The target was a GIY-YIG domain-containing protein from Gammaproteobacteria: MANENYWYLYIIETDNGNLYTGITTDVDKRFQQHCDIHLGKVGARGAKYFRTQAPKRIVHIESYENRSLALKREHSVKKMTKAQKMTLIEPVTH

The starting design was an 88-residue minibinder: SELEELAREFYRRFLEELAKAESKEEVDRLADRIAEEYRRRSRELARRLGVRTQRSILFAASVSAAFFVARMEAVERLLEELERRARQ

Co-folded model of the target and the binder:
């Protein structure tokens, strides 16, 4: 039986309060890659943005059935202002 | 929950191994090994428990963030230790 690989749009908050938007099939692994590049791990595959920006936490996730849908959403979210992105983000509660 | 207990078990183990690490290279290898094992175990557990996929991913990401903070602190302590020894 064929398996579908979901794509996820995610937003990372940095220590400085900046918001980074990306897409991936594996959010926690991608987060570690960004952490790796920030810490200067040899061969790290994180985005270059995180060389100087410390990832703090994932603040938002959306699921999509394929890469094309996630990519369209990524383009839309990247055009948003920070205030607009904040409307997508739910507070952490417990 | 069982997911929280598994996370605490791996976090405790990670801190214990980090305390033994003597170099950044060891910290990096430790992080790869423990993070890979945790991802495998937690995904299997979440699947067996029927945890919704999106909720499971958010939880795993929060655990990865905690591991990252521990890594940063370990690297900082190792650098401070090296600087202190160099001044003696």
């Amino acid at each position: 039986m064929a398996n579908e690989n979901y794509w996820y749009l995610y937003i990372i908050e940095t220590d400085n309060g900046n918001l980074y938007t990306g897409i991936t099939t594996d959010v926690d692994k991608r987060f570690q890659q960004h952490c790796d590049i920030h810490l200067g791990k040899v061969g790290a595959r994180g985005a270059k943005y995180f060389r100087t920006q410390a990832p703090k936490r994932i603040v938002h996730i959306e699921s999509y059935e394929n890469r094309s849908l996630a990519l369209k959403r990524e383009h839309s979210v990247k055009k948003m202002t920070k205030a607009q992105k904040m409307t997508l983000i739910e507070p952490v509660t417990h | 929950s069982e997911l929280e207990e598994l996370a605490r078990e791996f976090y405790r183990r990670f801190l214990e191994e980090l305390a033994k690490a003597e170099s950044k290279e060891e910290v990096d290898r430790l992080a790869d090994r423990i993070a890979e094992e945790y991802r495998r175990r937690s995904r299997e557990l979440a699947r067996r428990l029927g945890v919704r996929t999106q909720r499971s991913i958010l939880f795993a990401a929060s655990v990865s963030a905690a591991f990252f903070v521990a890594r940063m602190e370990a690297v900082e302590r190792l650098l401070e230790e090296l600087e202190r020894r160099a001044r003696q």

The site combined a target helix, running from V27 to L39, with nearby loops and strand residues such as I58 and I61. Binder helix 2 faced mostly charged and polar target residues, including D26, D28, Q32 and K41, while helix 3 covered the hydrophobic F31, L39, I58 and I61. All structures and effects on binding were computed, not measured. Each variant was built on the best design so far, the incumbent, and compared with it.

## Variant 1: position 24

The substitution was K to I at position 24, where the lysine hydrogen-bonded to the backbone of target L39 and G40. With isoleucine installed, the design was predicted to be a far inferior binder. It could not be placed reliably on the target, so the loss of those bonds was only a possible cause.

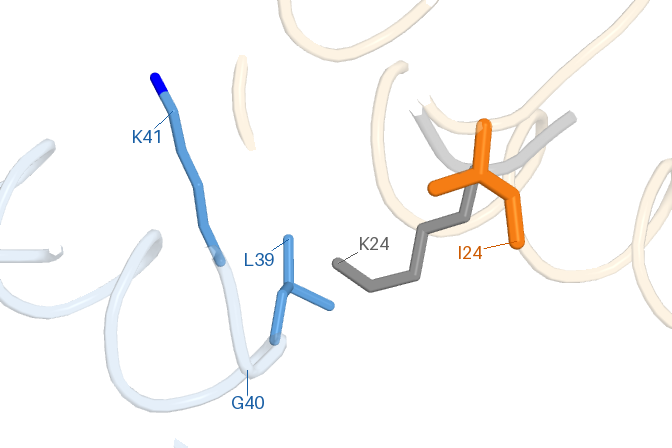
K to I at position 24, with the old side chain gray, the new one orange, and target L39, G40 and K41 blue. In every panel, a dashed line is a polar contact in that particular model; the discussion ignores those that don't recur across predictions.

## Variant 2: position 43

R to N at position 43 replaced an arginine that formed salt bridges with target D26 and D28. The modelled interaction was severely undermined. Asparagine found no lasting partner, probably because a short, neutral side chain could neither reach nor complement the acidic pair.

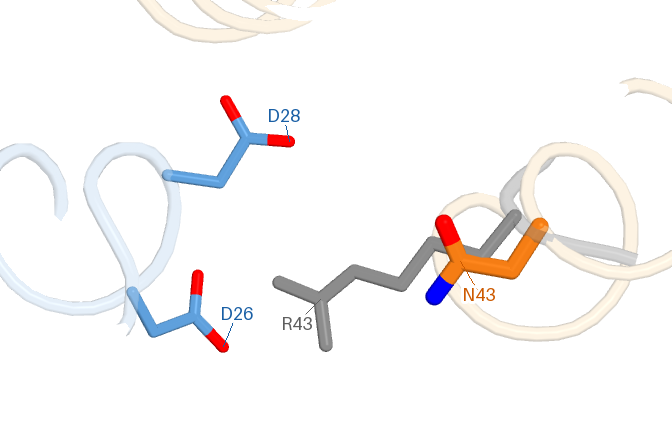
R to N at position 43, beside target D26 and D28.

## Variant 3: position 64

S to A at position 64 removed a hydroxyl from a residue resting against target F31. Against the incumbent, this variant won on predicted binding and took its place. Alanine only grazed target D28 and F31, so the contacts did not explain the gain.

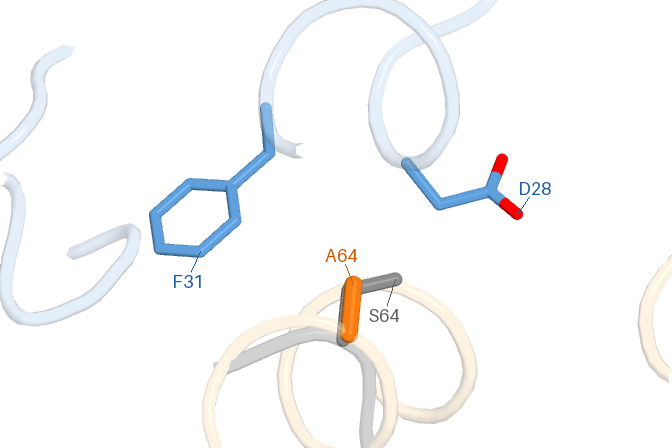
S to A at position 64, near target D28 and F31.

## Variant 4: position 56

S to A at position 56 changed a helix 3 residue with no consistent target contact. The result was a superior binder by prediction, and it became the incumbent. Alanine made no lasting contact either, but it favors helices more than serine does and may have steadied this one.

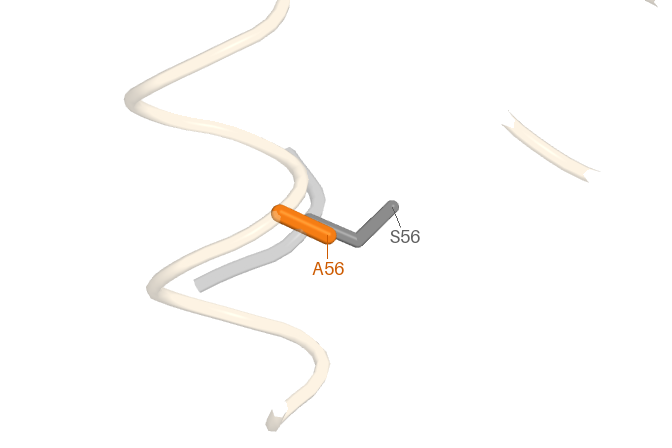
S to A at position 56, with no target residue close enough to draw.

## Variant 5: positions 28 and 64

D to Y at position 28 came with the reversal A to S at position 64. The aspartate had lain against target K41, and the alanine against target F31. The pair reinforced the computed interaction, and both were carried forward.

Binder Y28 kept the K41 contact and hydrogen-bonded to the backbone of target L39, while binder S64 bonded to target D28. The pose also shifted: binder S62 gained a bond to the backbone of target I58, and binder K24 lost its bonds to the target backbone. Neither substitution could be credited alone.

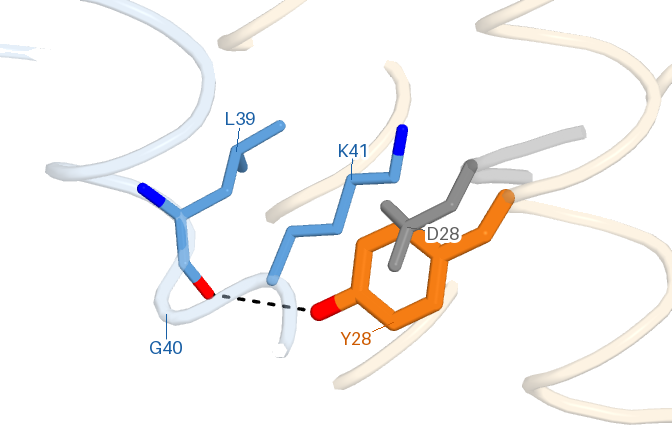
D to Y at position 28, beside target L39, G40 and K41.

## Variant 6: position 65

A to I at position 65 enlarged a residue nestled against target F31 and I58. Against the incumbent, it lost heavily on predicted binding. Isoleucine kept both contacts and reached target D28, but the binder moved, suggesting too little room for a branched side chain.

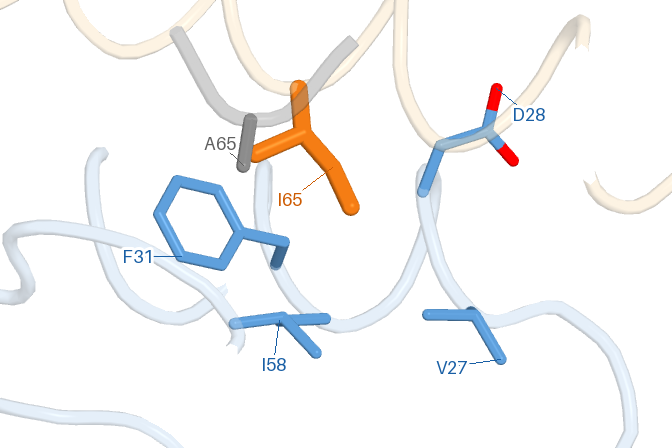
A to I at position 65, among target V27, D28, F31 and I58.

## Variant 7: positions 32 and 46

This variant paired D to R at position 32 with A to Y at position 46. The aspartate had formed a salt bridge with target K41 while close to target D36, and the alanine had touched target M1. With both installed, the binder was predicted to be about equivalent, and the incumbent stayed.

Arginine exchanged one like-charged neighbor for another, target K41, while tyrosine hydrogen-bonded to target D28. The effects may have cancelled, or both may have been small.

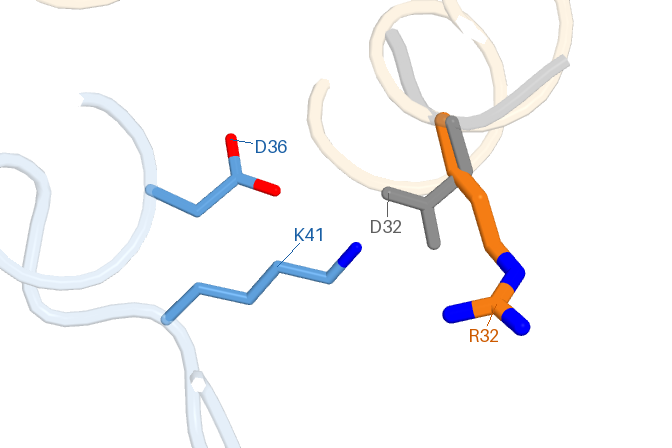
D to R at position 32, near target D36 and K41.

## Variant 8: positions 62 and 65

S to A at position 62 accompanied A to I at position 65. The serine had bonded to the backbone of target I58, and the alanine had met target F31 and I58. Together they badly undermined the predicted interaction.

The new alanine touched target V92 but lacked the hydrogen bond, and isoleucine added target R57 to its neighbors. Given variant 6, bulk at position 65 was probably enough to explain the loss.

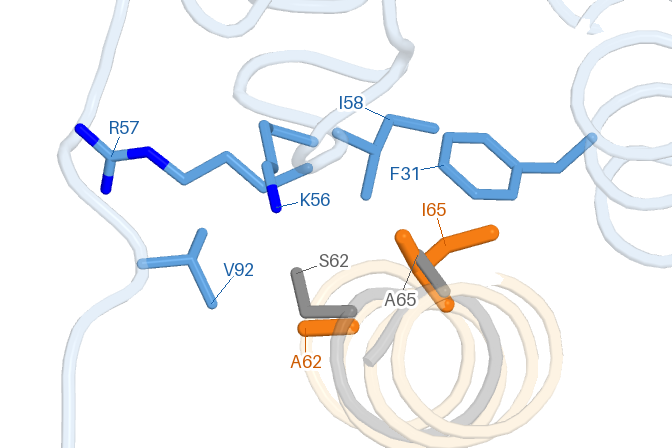
S to A at position 62 and A to I at position 65, with target F31, R57, I58 and V92.

## Variant 9: positions 60 and 72

A to M at position 60 was combined with M to N at position 72. The alanine had just brushed target M1, whereas the original methionine lay across target C35, H38 and L39. The variant lost to the incumbent on computed binding.

Binder M60 found no stable partner, and N72 bonded to the backbone of target C35 but no longer touched H38. Giving up hydrophobic packing may have been costly, though the two substitutions were not separated.

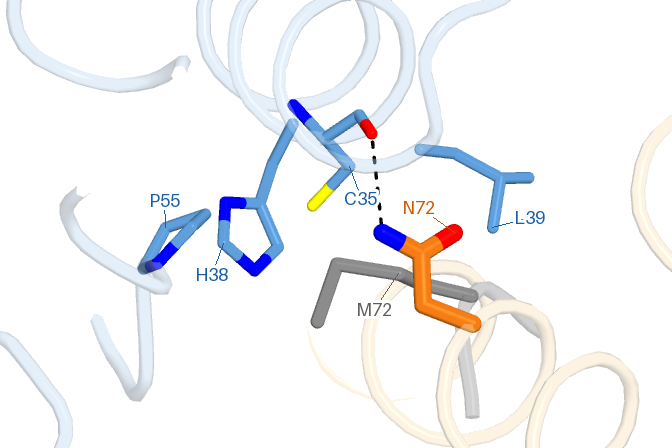
M to N at position 72, beside target C35, H38, L39 and P55.

## Variant 10: positions 71 and 72

Here R to Q at position 71 joined M to I at position 72. The arginine had formed a salt bridge with target D36, next to the methionine's patch of C35, H38 and L39. The resulting binder was predicted to be far inferior.

Isoleucine touched the same patch, while glutamine met target L39 and hydrogen-bonded to K41. The missing salt bridge, the branched shape of isoleucine, or both could have been responsible.

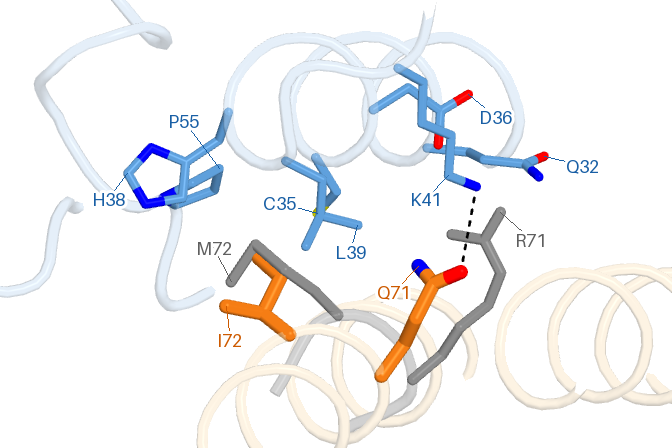
R to Q at position 71 and M to I at position 72, with target C35, D36, H38, L39 and K41.

## Variant 11: position 28

Y to T at position 28 replaced the tyrosine that leaned on target K41 and bonded to the backbone of L39. The modelled interaction was essentially undisturbed, and the incumbent remained. Threonine scarcely reached target K41, suggesting that the gain in variant 5 did not depend on the tyrosine's own contacts.

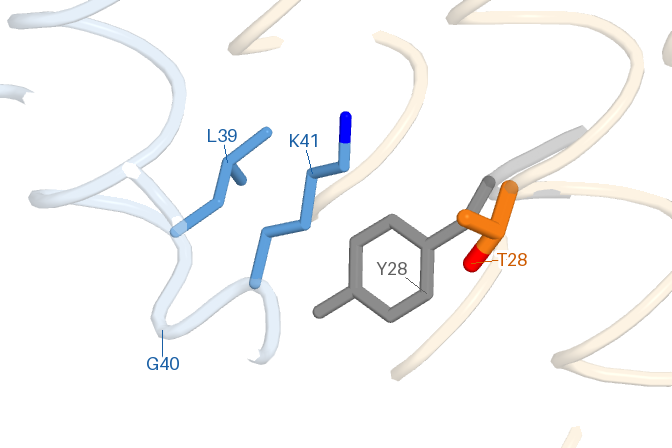
Y to T at position 28, near target L39, G40 and K41.

## Variant 12: position 58

L to Y at position 58 changed a residue lying along the target strand from I58 to I61. It roughly tied on predicted binding and was not kept. Tyrosine covered the same stretch and bonded to the backbone of target I58, but binder S62 lost its bond there, plausibly an even trade.

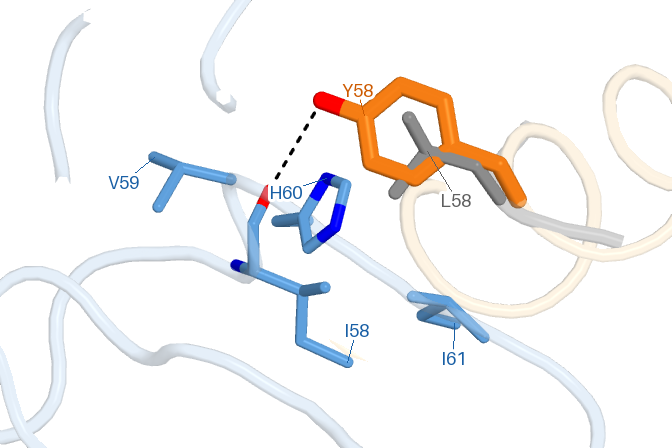
L to Y at position 58, along target I58, V59, H60 and I61.

## Variant 13: positions 39 and 46

R to N at position 39 came with A to Y at position 46. The arginine had touched target D28 and K29 and hydrogen-bonded to Q32, and the alanine had met target M1. With both installed, the design was computed to bind about equally well, and neither was retained.

Asparagine preserved the bond to target Q32, and tyrosine again bonded to target D28, perhaps making up for the arginine's lost packing.

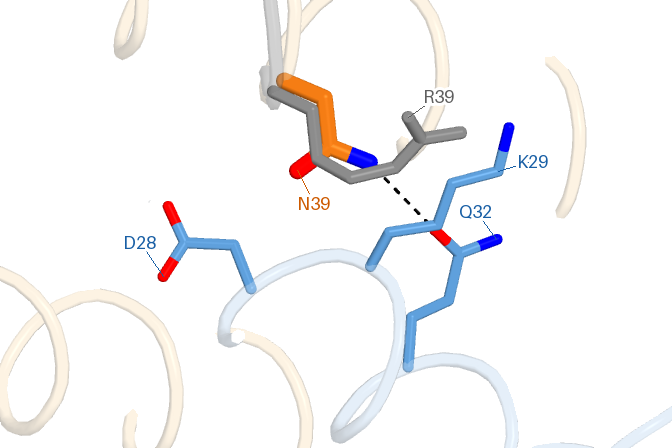
R to N at position 39, beside target D28, K29 and Q32.

## Variant 14: position 69

V to E at position 69 put a charge where valine had contacted target F31 and K56. The predicted interaction was greatly weakened. No trustworthy binding geometry emerged, but placing a carboxylate against target F31 would plausibly cost more than the nearby lysine could repay.

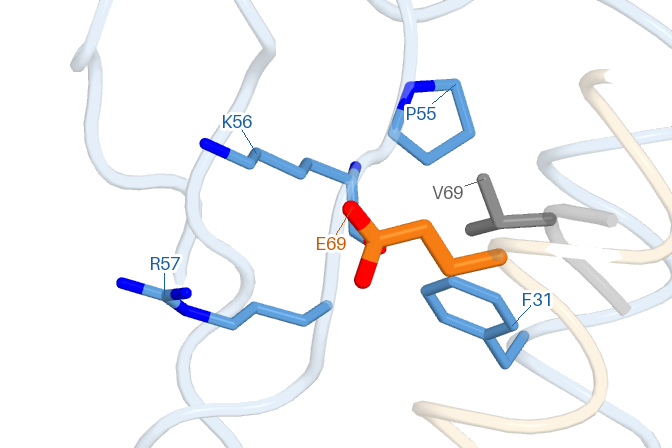
V to E at position 69, near target F31, P55, K56 and R57.

## Variant 15: position 68

F to R at position 68 replaced a ring seated against target D28, F31 and Q32. It lost to the incumbent by a wide margin on predicted binding. Arginine still touched target F31 and hydrogen-bonded to Q32, but binder A35 and R39 lost packing contacts. A flexible, charged chain was probably a poor stand-in for the flat aromatic surface.

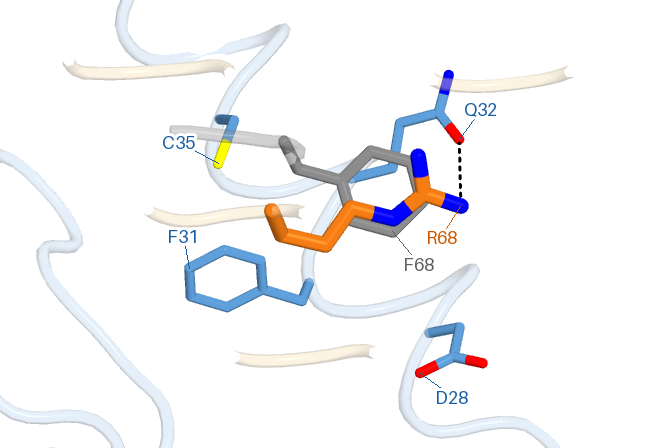
F to R at position 68, among target D28, F31, Q32 and C35.

## Variant 16: positions 57 and 76

I to L at position 57 was paired with E to K at position 76. The isoleucine had contacted target Y8 and I61, and the glutamate target L39. The binder came out about equivalent in the prediction, leaving the incumbent in place.

Leucine touched target M1 instead, and lysine only skimmed L39, hinting that both ends of the helix 3 interface tolerated change.

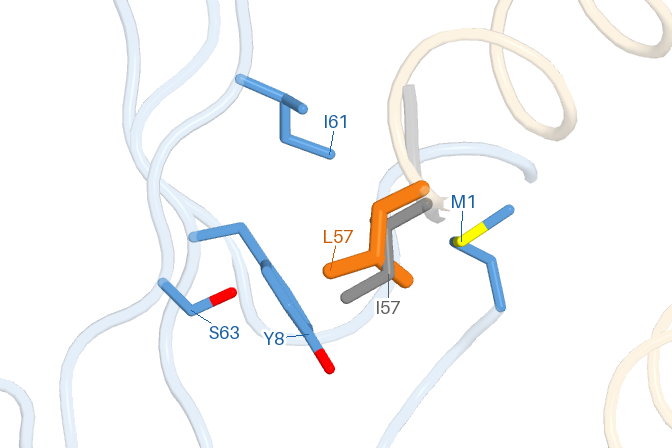
I to L at position 57, near target M1, Y8, I61 and S63.

## Variant 17: positions 35 and 64

A to L at position 35 came with S to A at position 64. The alanine had sat against target Q32, and the serine had hydrogen-bonded to target D28. The pair undermined the computed interaction.

Leucine held no steady contact, and the new alanine touched target D28 without the bond. Since alanine at position 64 had helped in variant 3, either leucine fitted poorly or the serine had become more useful in the shifted pose, or both.

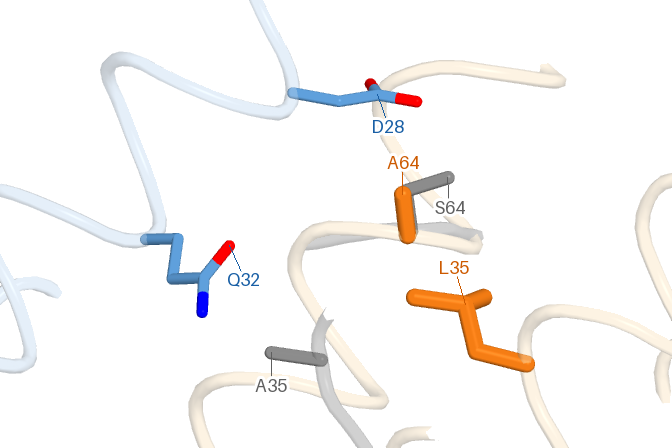
A to L at position 35 and S to A at position 64, with target D28 and Q32.

## The design and its lessons

The best design overall was variant 5: SELEELAREFYRRFLEELAKAESKEEVYRLADRIAEEYRRRSRELARRLGVRTQRAILFAASVSAAFFVARMEAVERLLEELERRARQ

It differed from the start only by D to Y at position 28 and S to A at position 56. It was predicted to bind far better than the start, with a confidently modelled interface.

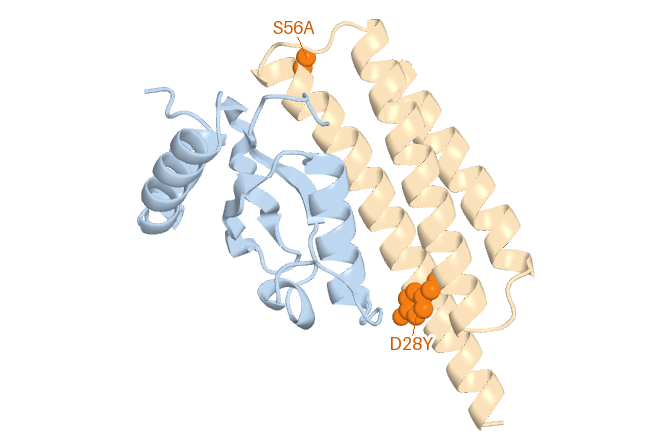
The final complex, with the target pale blue, the binder pale orange, and binder Y28 and A56 as orange spheres.

The predictions favored a close hydrophobic fit between helix 3 and the surface around target F31 and I58: a small alanine at binder position 65, an aromatic ring at 68 and a nonpolar residue at 69. Leucine or tyrosine at 58 suited the target strand, and alanine was preferred to serine at 56, away from the contacts.

Around this core, they favored arginine at binder position 43, facing the acidic patch at target D26. On the evidence of paired substitutions only, they also favored arginine at 71 opposite target D36, methionine at 72 over target C35, H38 and L39, and alanine at 35. Tyrosine and threonine served about equally at 28, while the preference at 64 may have depended on the pose.

The changes to avoid, by these predictions, were branched bulk at binder position 65, charge at 68 or 69, and, at least in the starting pose, the loss of binder K24 or R43.